Student: The target is lymphocyte antigen 86 from Clupeoidei, possibly one domain of it.
Target sequence: MALLFMSQAVLLFKATAEQVRWPEHVLCNSPNFQLSYVSCDPFQDVGLTLNPCPDLHSVQVNSSLSLVLNHSIEELYLSLDLIHGDQKPIHYDDSLCLSHLPRFTFCGRRKGELVNHDWPLKIKAIRYIKGQFNAEIRLVNQDGHQIACANVSLNKG
Starting binder, the first incumbent: MIAELSPEQRRALIELLRERGRDDLADLFENNPEDDDPVGMIFEAFEELGEEVPDLDDPEFQEVLRRDLDDIMAVAREVRAR

Co-folded model of the target and the binder:
Amino acid sequence: MALLFMSQAVLLFKATAEQVRWPEHVLCNSPNFQLSYVSCDPFQDVGLTLNPCPDLHSVQVNSSLSLVLNHSIEELYLSLDLIHGDQKPIHYDDSLCLSHLPRFTFCGRRKGELVNHDWPLKIKAIRYIKGQFNAEIRLVNQDGHQIACANVSLNKG
Amino acid sequence: MIAELSPEQRRALIELLRERGRDDLADLFENNPEDDDPVGMIFEAFEELGEEVPDLDDPEFQEVLRRDLDDIMAVAREVRAR
């Protein structure tokens, strides 16, 4: 009994001691368009989907976000950095949730609650993008706590 | 995220862009009433004028795009706050 308990504890300790590296998630993988992401949040993965993958003939997609909140989101701020080579990143900010202006039904949710939200999008820009790009997308709440982080890789031929 | 604007909010965005001297951006939204992809609209505008469409990795175009998106989103935030 004691030896079995100690072996179980060692296995659990090893799992918790290793730095968690989230798997790469492939959103699109066609000959001319590769899109993938990895969570950059040390404490959780993030669920993103894109269905179908856009192409020159079909720019309409349903995107989705799934995550369980580690912190409340009375306010929620998006930060995106688009990166190409050694050039200065293109930075984009948006306020997704404000206490007086909740733009989404998930605004105001508390720690432990699920966010599962779908966006129907038309991404016409896909017709014109060419090259290799990376992006870092972060969500941050009213207290400066990170809610989600994703490193995105995009390659378009 | 222009798709979250009501039709009334979208009209207010167009007015405010004109008021701030960005008739070019206001025209994009006015001429594309169902479109919520401002990057796509900018690319299509070049194509429709018969101009050479710039590459997204061109640093001069990236600066234009950064400024245009900054102006659009600043106005969108103001319209949402009303």
Every structure and every verdict on binding here comes from computation, not from a laboratory measurement.

Student: The first variant is E4G/I42K/E44D. Binder Glu4, in the N-terminal loop, forms a salt bridge with target Arg103 and packs on Phe104. On helix 3, Glu44 forms salt bridges with target Lys124 and Arg127 and packs on Lys124 and Tyr128, while Ile42 has no steady contact. Should this variant be considered a predicted downgrade from the incumbent?

Tutor: Yes, a downgrade is predicted, so the incumbent stays. Gly4 loses its target contacts and Lys42 makes none. Asp44 keeps the Lys124 salt bridge and hydrogen-bonds to Tyr128, but loses Arg127. Charge may contribute: the binder gives up a negative residue and gains a positive one on the helix facing Lys124 and Arg127. The three replacements can't be separated.

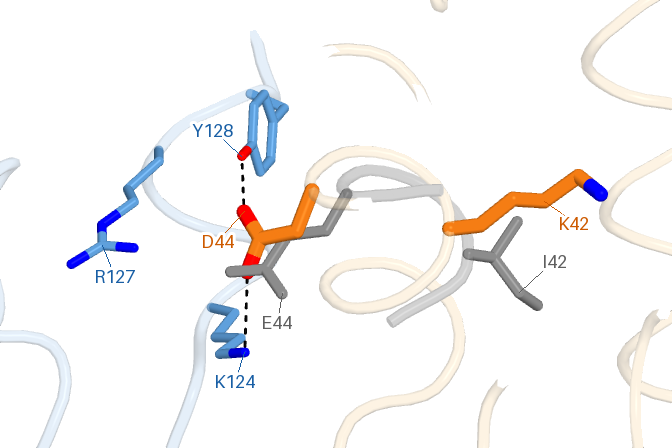
Close-up of E44D and I42K, with the old side chains gray, the new ones orange and target Lys124, Arg127 and Tyr128 blue. In every panel, a dashed line is a polar contact in that particular model; some don't hold up in repeat predictions, and the text doesn't count them.

Student: Next is A3V/N31R/M73Q. Met73, on helix 4, packs on target Tyr92. Ala3 in the N-terminal loop and Asn31 on helix 2 have no steady contact. What outcome for binding would you anticipate?

Tutor: Essentially no change is predicted, and the incumbent stays. Gln73 still packs on Tyr92 and adds a hydrogen bond to the backbone of target His91. Val3 only grazes Tyr92, and Arg31 touches nothing steadily. Perhaps the new polar contact offsets the loss of a greasier side chain.

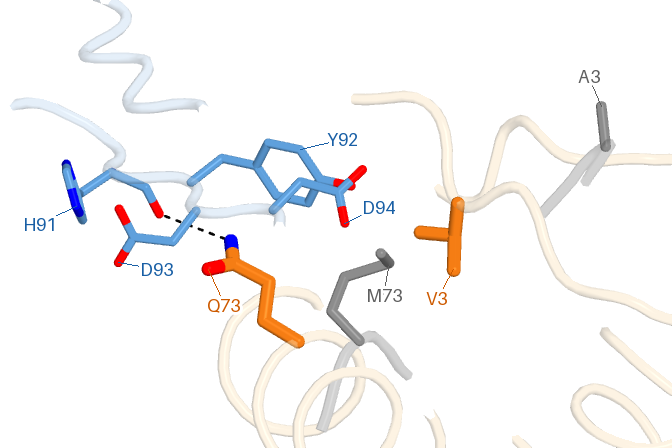
Close-up of M73Q and A3V, with target His91, Tyr92, Asp93 and Asp94.

Student: True or false: with F43I/E44Q/M73Y, the binder is predicted to no longer bind as well as the incumbent? Phe43, on helix 3, packs on target Tyr128. Glu44 has its salt bridges to Lys124 and Arg127, and Met73 sits on Tyr92.

Tutor: True; it is predicted to bind far less well, and the incumbent stays. The model doesn't place this variant reliably, so its new contacts can't be read. One plausible factor is that Ile43 lacks an aromatic ring and Gln44 lacks a charge, but the bundle doesn't show which replacement matters.

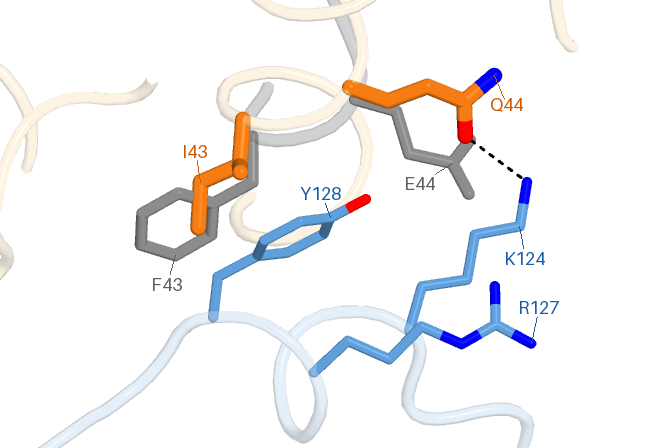
Close-up of E44Q and F43I, with target Lys124, Arg127 and Tyr128.

Student: Now A3M/Q9E/D58N. None of the three old residues, in the N-terminal loop, helix 1 and the loop before helix 4, has a steady target contact. Is this a predicted downgrade?

Tutor: No, an upgrade is predicted, and all three replacements carry forward in the new incumbent. Met3 hydrogen-bonds to target Arg103 through its backbone, Glu9 grazes Leu101, and Asn58 touches nothing steadily. Elsewhere, binder Val39 loses its packing on target Ala125. With gains and losses mixed, the contacts don't clearly explain the result.

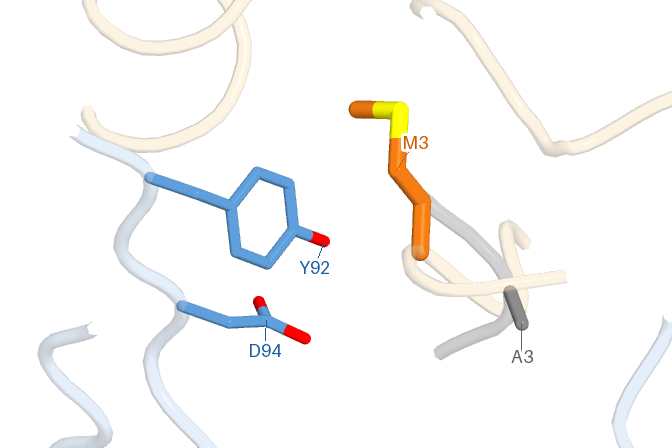
Close-up of A3M, the old binder laid onto the new pose, with target Tyr92 and Asp94.

Student: If you tried E47L/L56T/R66Y, what would you anticipate? Glu47, on helix 3, hydrogen-bonds to target Tyr128 and packs on it. Leu56, in the loop before helix 4, packs on Ile129 and Phe133, and its backbone hydrogen-bonds to Gln87. Arg66, on helix 4, packs on Lys88 and hydrogen-bonds to the backbone of Lys88 and Pro89.

Tutor: A large decline is predicted, and the incumbent stays. Again there is no reliable placement to read contacts from. Thr56 is smaller and more polar than leucine, which may suit Ile129 and Phe133 poorly, but the other two replacements could matter as much.

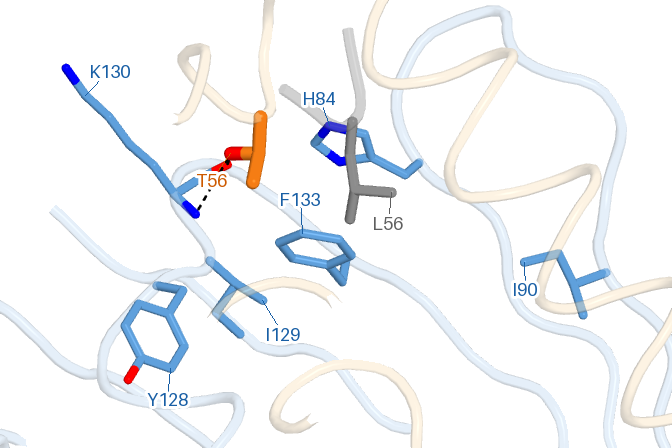
Close-up of L56T, with target His84, Ile90, Tyr128, Ile129, Lys130 and Phe133.

Student: True or false: with V53D/L65F/L69I, the binder is predicted to no longer bind as well as the incumbent? Val53, in the loop after helix 3, packs on target Tyr128. On helix 4, Leu65 grazes Ile90 and Leu69 packs on Tyr92.

Tutor: True; it is predicted to bind less well, and the incumbent stays. Asp53 loses Tyr128, and Ile69 now only grazes Tyr92. Phe65 does gain packing on Ile90. A charged aspartate is probably a poor substitute for greasy valine against Tyr128, though the replacements came together.

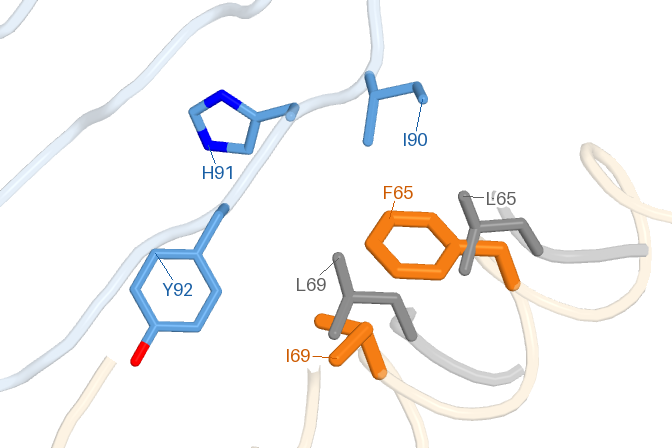
Close-up of L69I and L65F, with target Ile90, His91 and Tyr92.

Student: The next variant is E44Q/L56V/L65D. Glu44 still has its salt bridges to target Lys124 and Arg127, Leu56 packs on Ile129 and Phe133, and Leu65 grazes Ile90. Is it a predicted downgrade?

Tutor: Yes, a large one, so the incumbent stays. The variant has no dependable pose, leaving its contacts unknown. Asp65 would bring a charge towards greasy Ile90, a likely mismatch, but Gln44 and Val56 are possible contributors too.

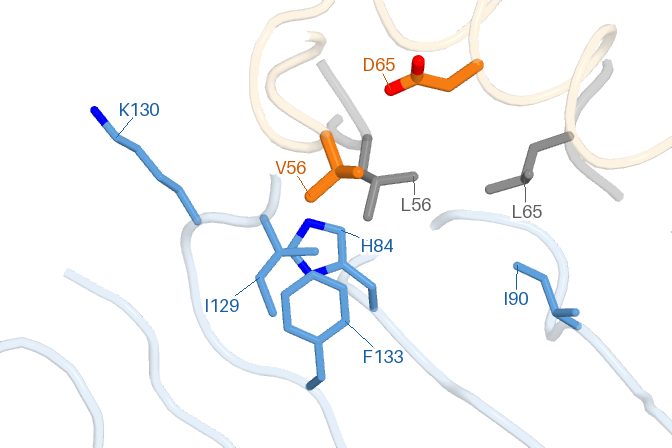
Close-up of L56V and L65D, with target His84, Ile90, Ile129, Lys130 and Phe133.

Student: What would you anticipate for E4G/I14V/E44D? In this incumbent Glu4 only grazes target Arg103, Phe104 and Trp119. Ile14, on helix 1, has no steady contact, and Glu44 has its two salt bridges.

Tutor: An improvement is predicted, and all three replacements carry forward. Asp44 keeps the salt bridge to Lys124 and hydrogen-bonds to Tyr128, while giving up Arg127. Gly4 grazes Arg103, and Val14 stays out of contact. Met1 gains a backbone-to-backbone hydrogen bond with target Pro120. Aspartate's retained negative charge probably helps position 44 tolerate the change. E4G and E44D also appeared in the first variant, but the background and the third replacement differed, so that comparison isolates nothing.

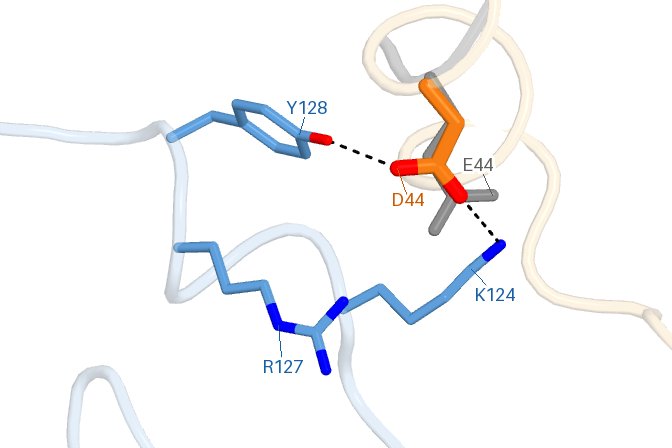
Close-up of E44D, with target Lys124, Arg127 and Tyr128.

Student: True or false: with D24A/P59S/V64E, the binder is predicted to no longer bind as well as the incumbent? Pro59, at the start of helix 4, grazes target Gln87. Asp24 on helix 2 and Val64 on helix 4 have no steady contact.

Tutor: True; it is predicted to bind less well, and the incumbent stays. Ser59 still grazes Gln87, and Ala24 and Glu64 touch nothing steadily. Elsewhere, binder Phe43 gains packing on target Ala125, while Arg77 loses packing on Asp93. These small shifts don't really explain the result.

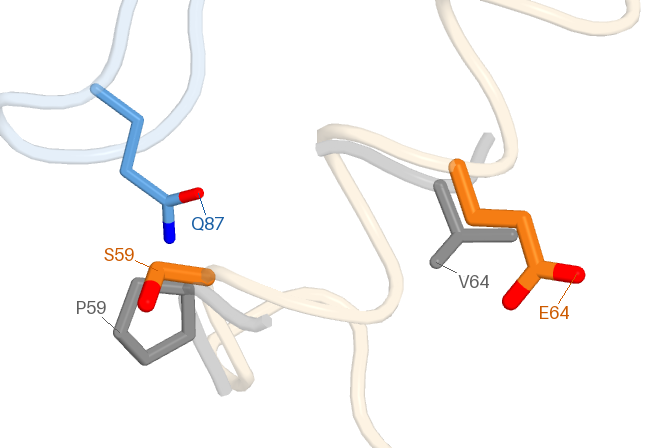
Close-up of P59S and V64E, with target Gln87.

Student: Now M1L/L65D/A81G. Met1 has its backbone hydrogen bond with target Pro120, Leu65 packs on Ile90, and Ala81, near the end of helix 4, grazes His100. Is this a predicted downgrade?

Tutor: Yes, a large one, and the incumbent stays. No trustworthy pose emerges, so the new contacts are unknown. As before, a charged Asp65 near Ile90 is a plausible problem, but M1L and A81G can't be excluded.

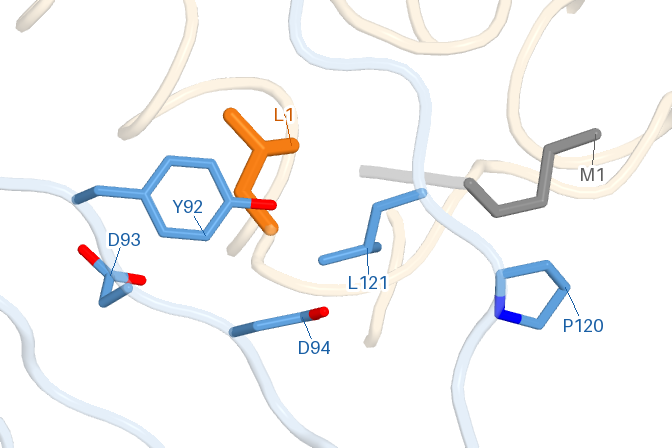
Close-up of M1L, the variant laid onto the earlier design's pose, with target Tyr92, Asp93, Asp94, Pro120 and Leu121.

Student: What would you anticipate for M1L/G4D/D44N? Met1 still bonds to target Pro120 through its backbone, Gly4 grazes Arg103, and Asp44 has a salt bridge to Lys124 and a hydrogen bond to Tyr128.

Tutor: A large decline is predicted, and the incumbent stays. Leu1 loses steady contact, and Asp4 only grazes Arg103 and Phe104. Asn44 keeps the Tyr128 hydrogen bond but not the salt bridge, as it is neutral. Binder Arg77 also loses its salt bridge with target Asp93. Losing charge pairs may contribute, but no single replacement can be blamed.

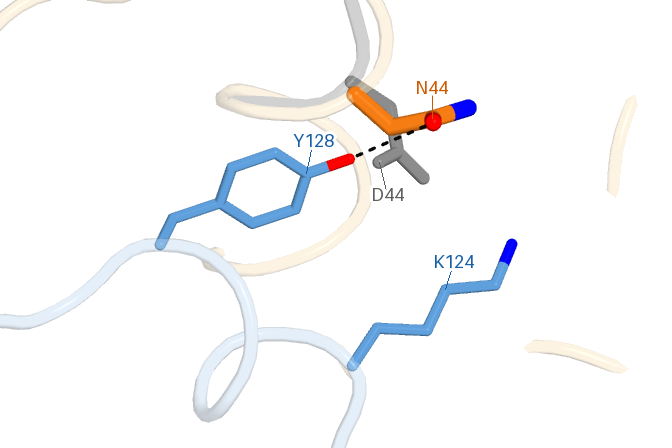
Close-up of D44N, with target Lys124 and Tyr128.

Student: True or false: with G4S/D44F/R77D, the binder is predicted to no longer bind as well as the incumbent? Gly4 grazes target Arg103, Asp44 pairs with Lys124 and Tyr128, and Arg77, on helix 4, packs on Asp93 and forms a salt bridge with it.

Tutor: True; it is predicted to bind far less well, and the incumbent stays. Phe44 merely grazes Lys124 and Tyr128, and Asp77 makes no steady contact. Ser4 gains a backbone hydrogen bond to Arg103, but Met3 loses its own. The likely trouble is charge: phenylalanine can't pair with Lys124, and aspartate can't pair with Asp93.

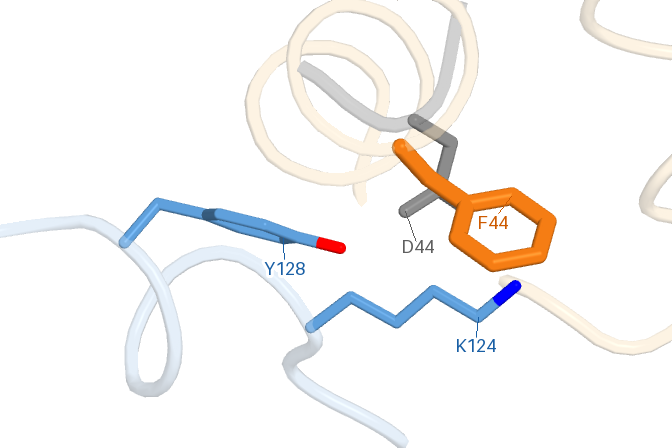
Close-up of D44F, with target Lys124 and Tyr128.

Student: Next is M1V/L49A/V64E. Met1 has the backbone hydrogen bond with target Pro120, while Leu49 on helix 3 and Val64 on helix 4 have no steady contact. Is this a predicted downgrade?

Tutor: No, an upgrade is predicted, and all three replacements carry forward. Yet Val1 loses that hydrogen bond and only grazes Pro120, Leu121 and Lys122, while Ala49 and Glu64 stay out of contact. The contacts leave the gain unexplained.

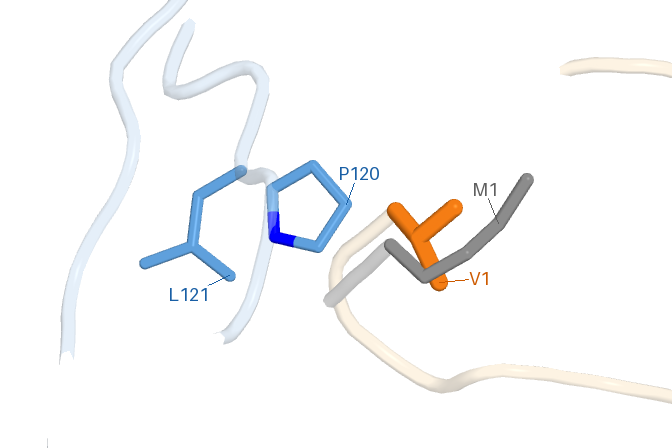
Close-up of M1V, with target Pro120 and Leu121.

Student: What would you anticipate for F43H/M73I/R80E? Phe43 packs on target Tyr128, and Met73 on Tyr92 and Asp93. Arg80, late in helix 4, has a salt bridge to Asp94, a backbone hydrogen bond to His100, and packing on Leu101 and Arg103, despite sharing a positive charge with Arg103.

Tutor: A large decline is predicted, and the incumbent stays. His43 still packs on Tyr128, and Ile73 keeps Tyr92 but loses Asp93. Glu80 gains a salt bridge to Arg103 and a hydrogen bond to Ser95, but now sits near like-charged Asp94. That repulsion may offset the new pairing; the other replacements may also count.

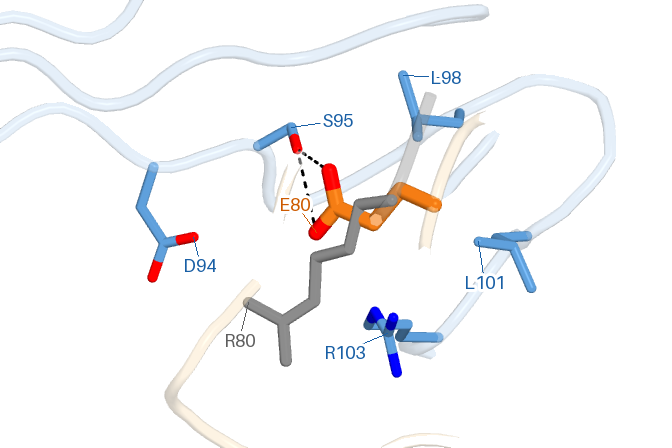
Close-up of R80E, with target Asp94, Ser95, Leu98, Leu101 and Arg103.

Student: True or false: with E47L/P59L/R77Q, the binder is predicted to no longer bind as well as the incumbent? Glu47 hydrogen-bonds to target Tyr128 and packs on it, Pro59 grazes Gln87, and Arg77 has its salt bridge to Asp93.

Tutor: True; it is predicted to bind far less well, and the incumbent stays. Leu47 still packs on Tyr128 without the hydrogen bond, and Leu59 packs on Gln87. Gln77 has no steady contact. Losing polar and charged partners probably outweighs the added packing, though the shares are unknown.

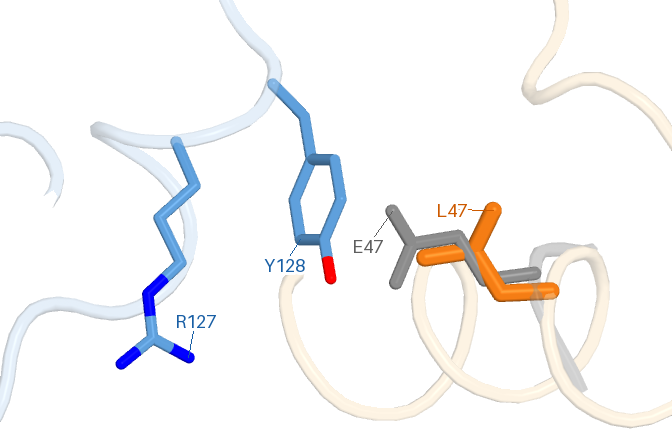
Close-up of E47L, with target Arg127 and Tyr128.

Student: Last is D37E/F43Y/R66M. Asp37, in the loop before helix 3, packs on target Lys124 and hydrogen-bonds to its backbone. Phe43 packs on Tyr128, and Arg66 on Lys88 and Ile90. Is it a predicted downgrade?

Tutor: Yes, a large one, and the incumbent stays. Glu37 actually gains contacts, reaching Ile123 and Ala125 as well as Lys124. Tyr43 still packs on Tyr128, while Met66 keeps only Ile90. Elsewhere, binder Met73 and Arg77 lose packing on target Asp93. The contacts don't settle why the drop is so large.

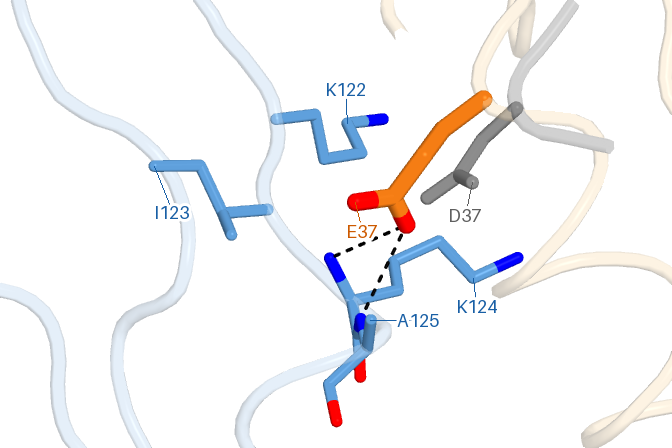
Close-up of D37E, with target Lys122, Ile123, Lys124 and Ala125.

Student: Which design finishes best?

Tutor: The M1V/L49A/V64E variant, which also carries the replacements from the two earlier upgrades. It is predicted to be far better than the start.
Final binder: VIMGLSPEERRALVELLRERGRDDLADLFENNPEDDDPVGMIFDAFEEAGEEVPDLDNPEFQEELRRDLDDIMAVAREVRAR

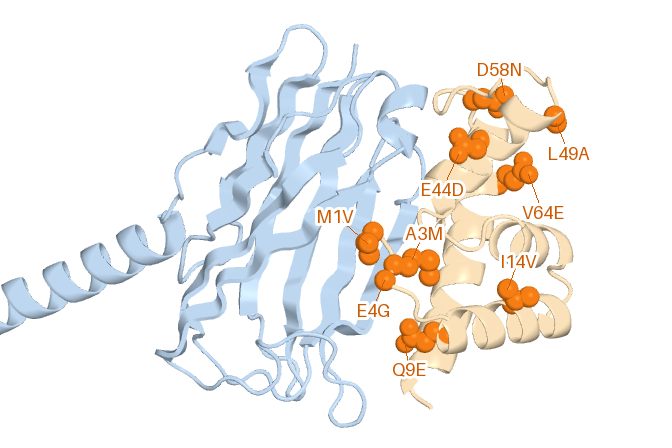
The whole final complex, target pale blue and binder pale orange, with side chains that differ from the start shown as orange spheres.

Student: So what does this target want from a binder?

Tutor: The predictions favor matched charges around a greasy, aromatic-friendly center. Position 44 faces target Lys124 and favors a negative side chain: aspartate replaces glutamate in an upgrade, while glutamine, asparagine and phenylalanine appear only in large declines. Position 77 favors positive arginine opposite Asp93, and position 80 favors arginine beside Asp94.

Against Tyr128, keep Phe43 and Glu47. Isoleucine, histidine and tyrosine at 43, and leucine at 47, all appear in large declines. Val53 also packs there, and the one variant with aspartate fares worse.

Leu56 favors staying large and greasy near Phe133, and position 65 favors a greasy residue near Ile90, with aspartate best avoided. Met73 suits Tyr92; glutamine there is part of a neutral variant. Asp37 and Arg66 are also best left alone, though for less clear reasons.

All these replacements came in bundles, so each lesson is a lean, not a proof. Contacts aren't the whole story either: the final upgrade shows no contact gain at its replaced positions.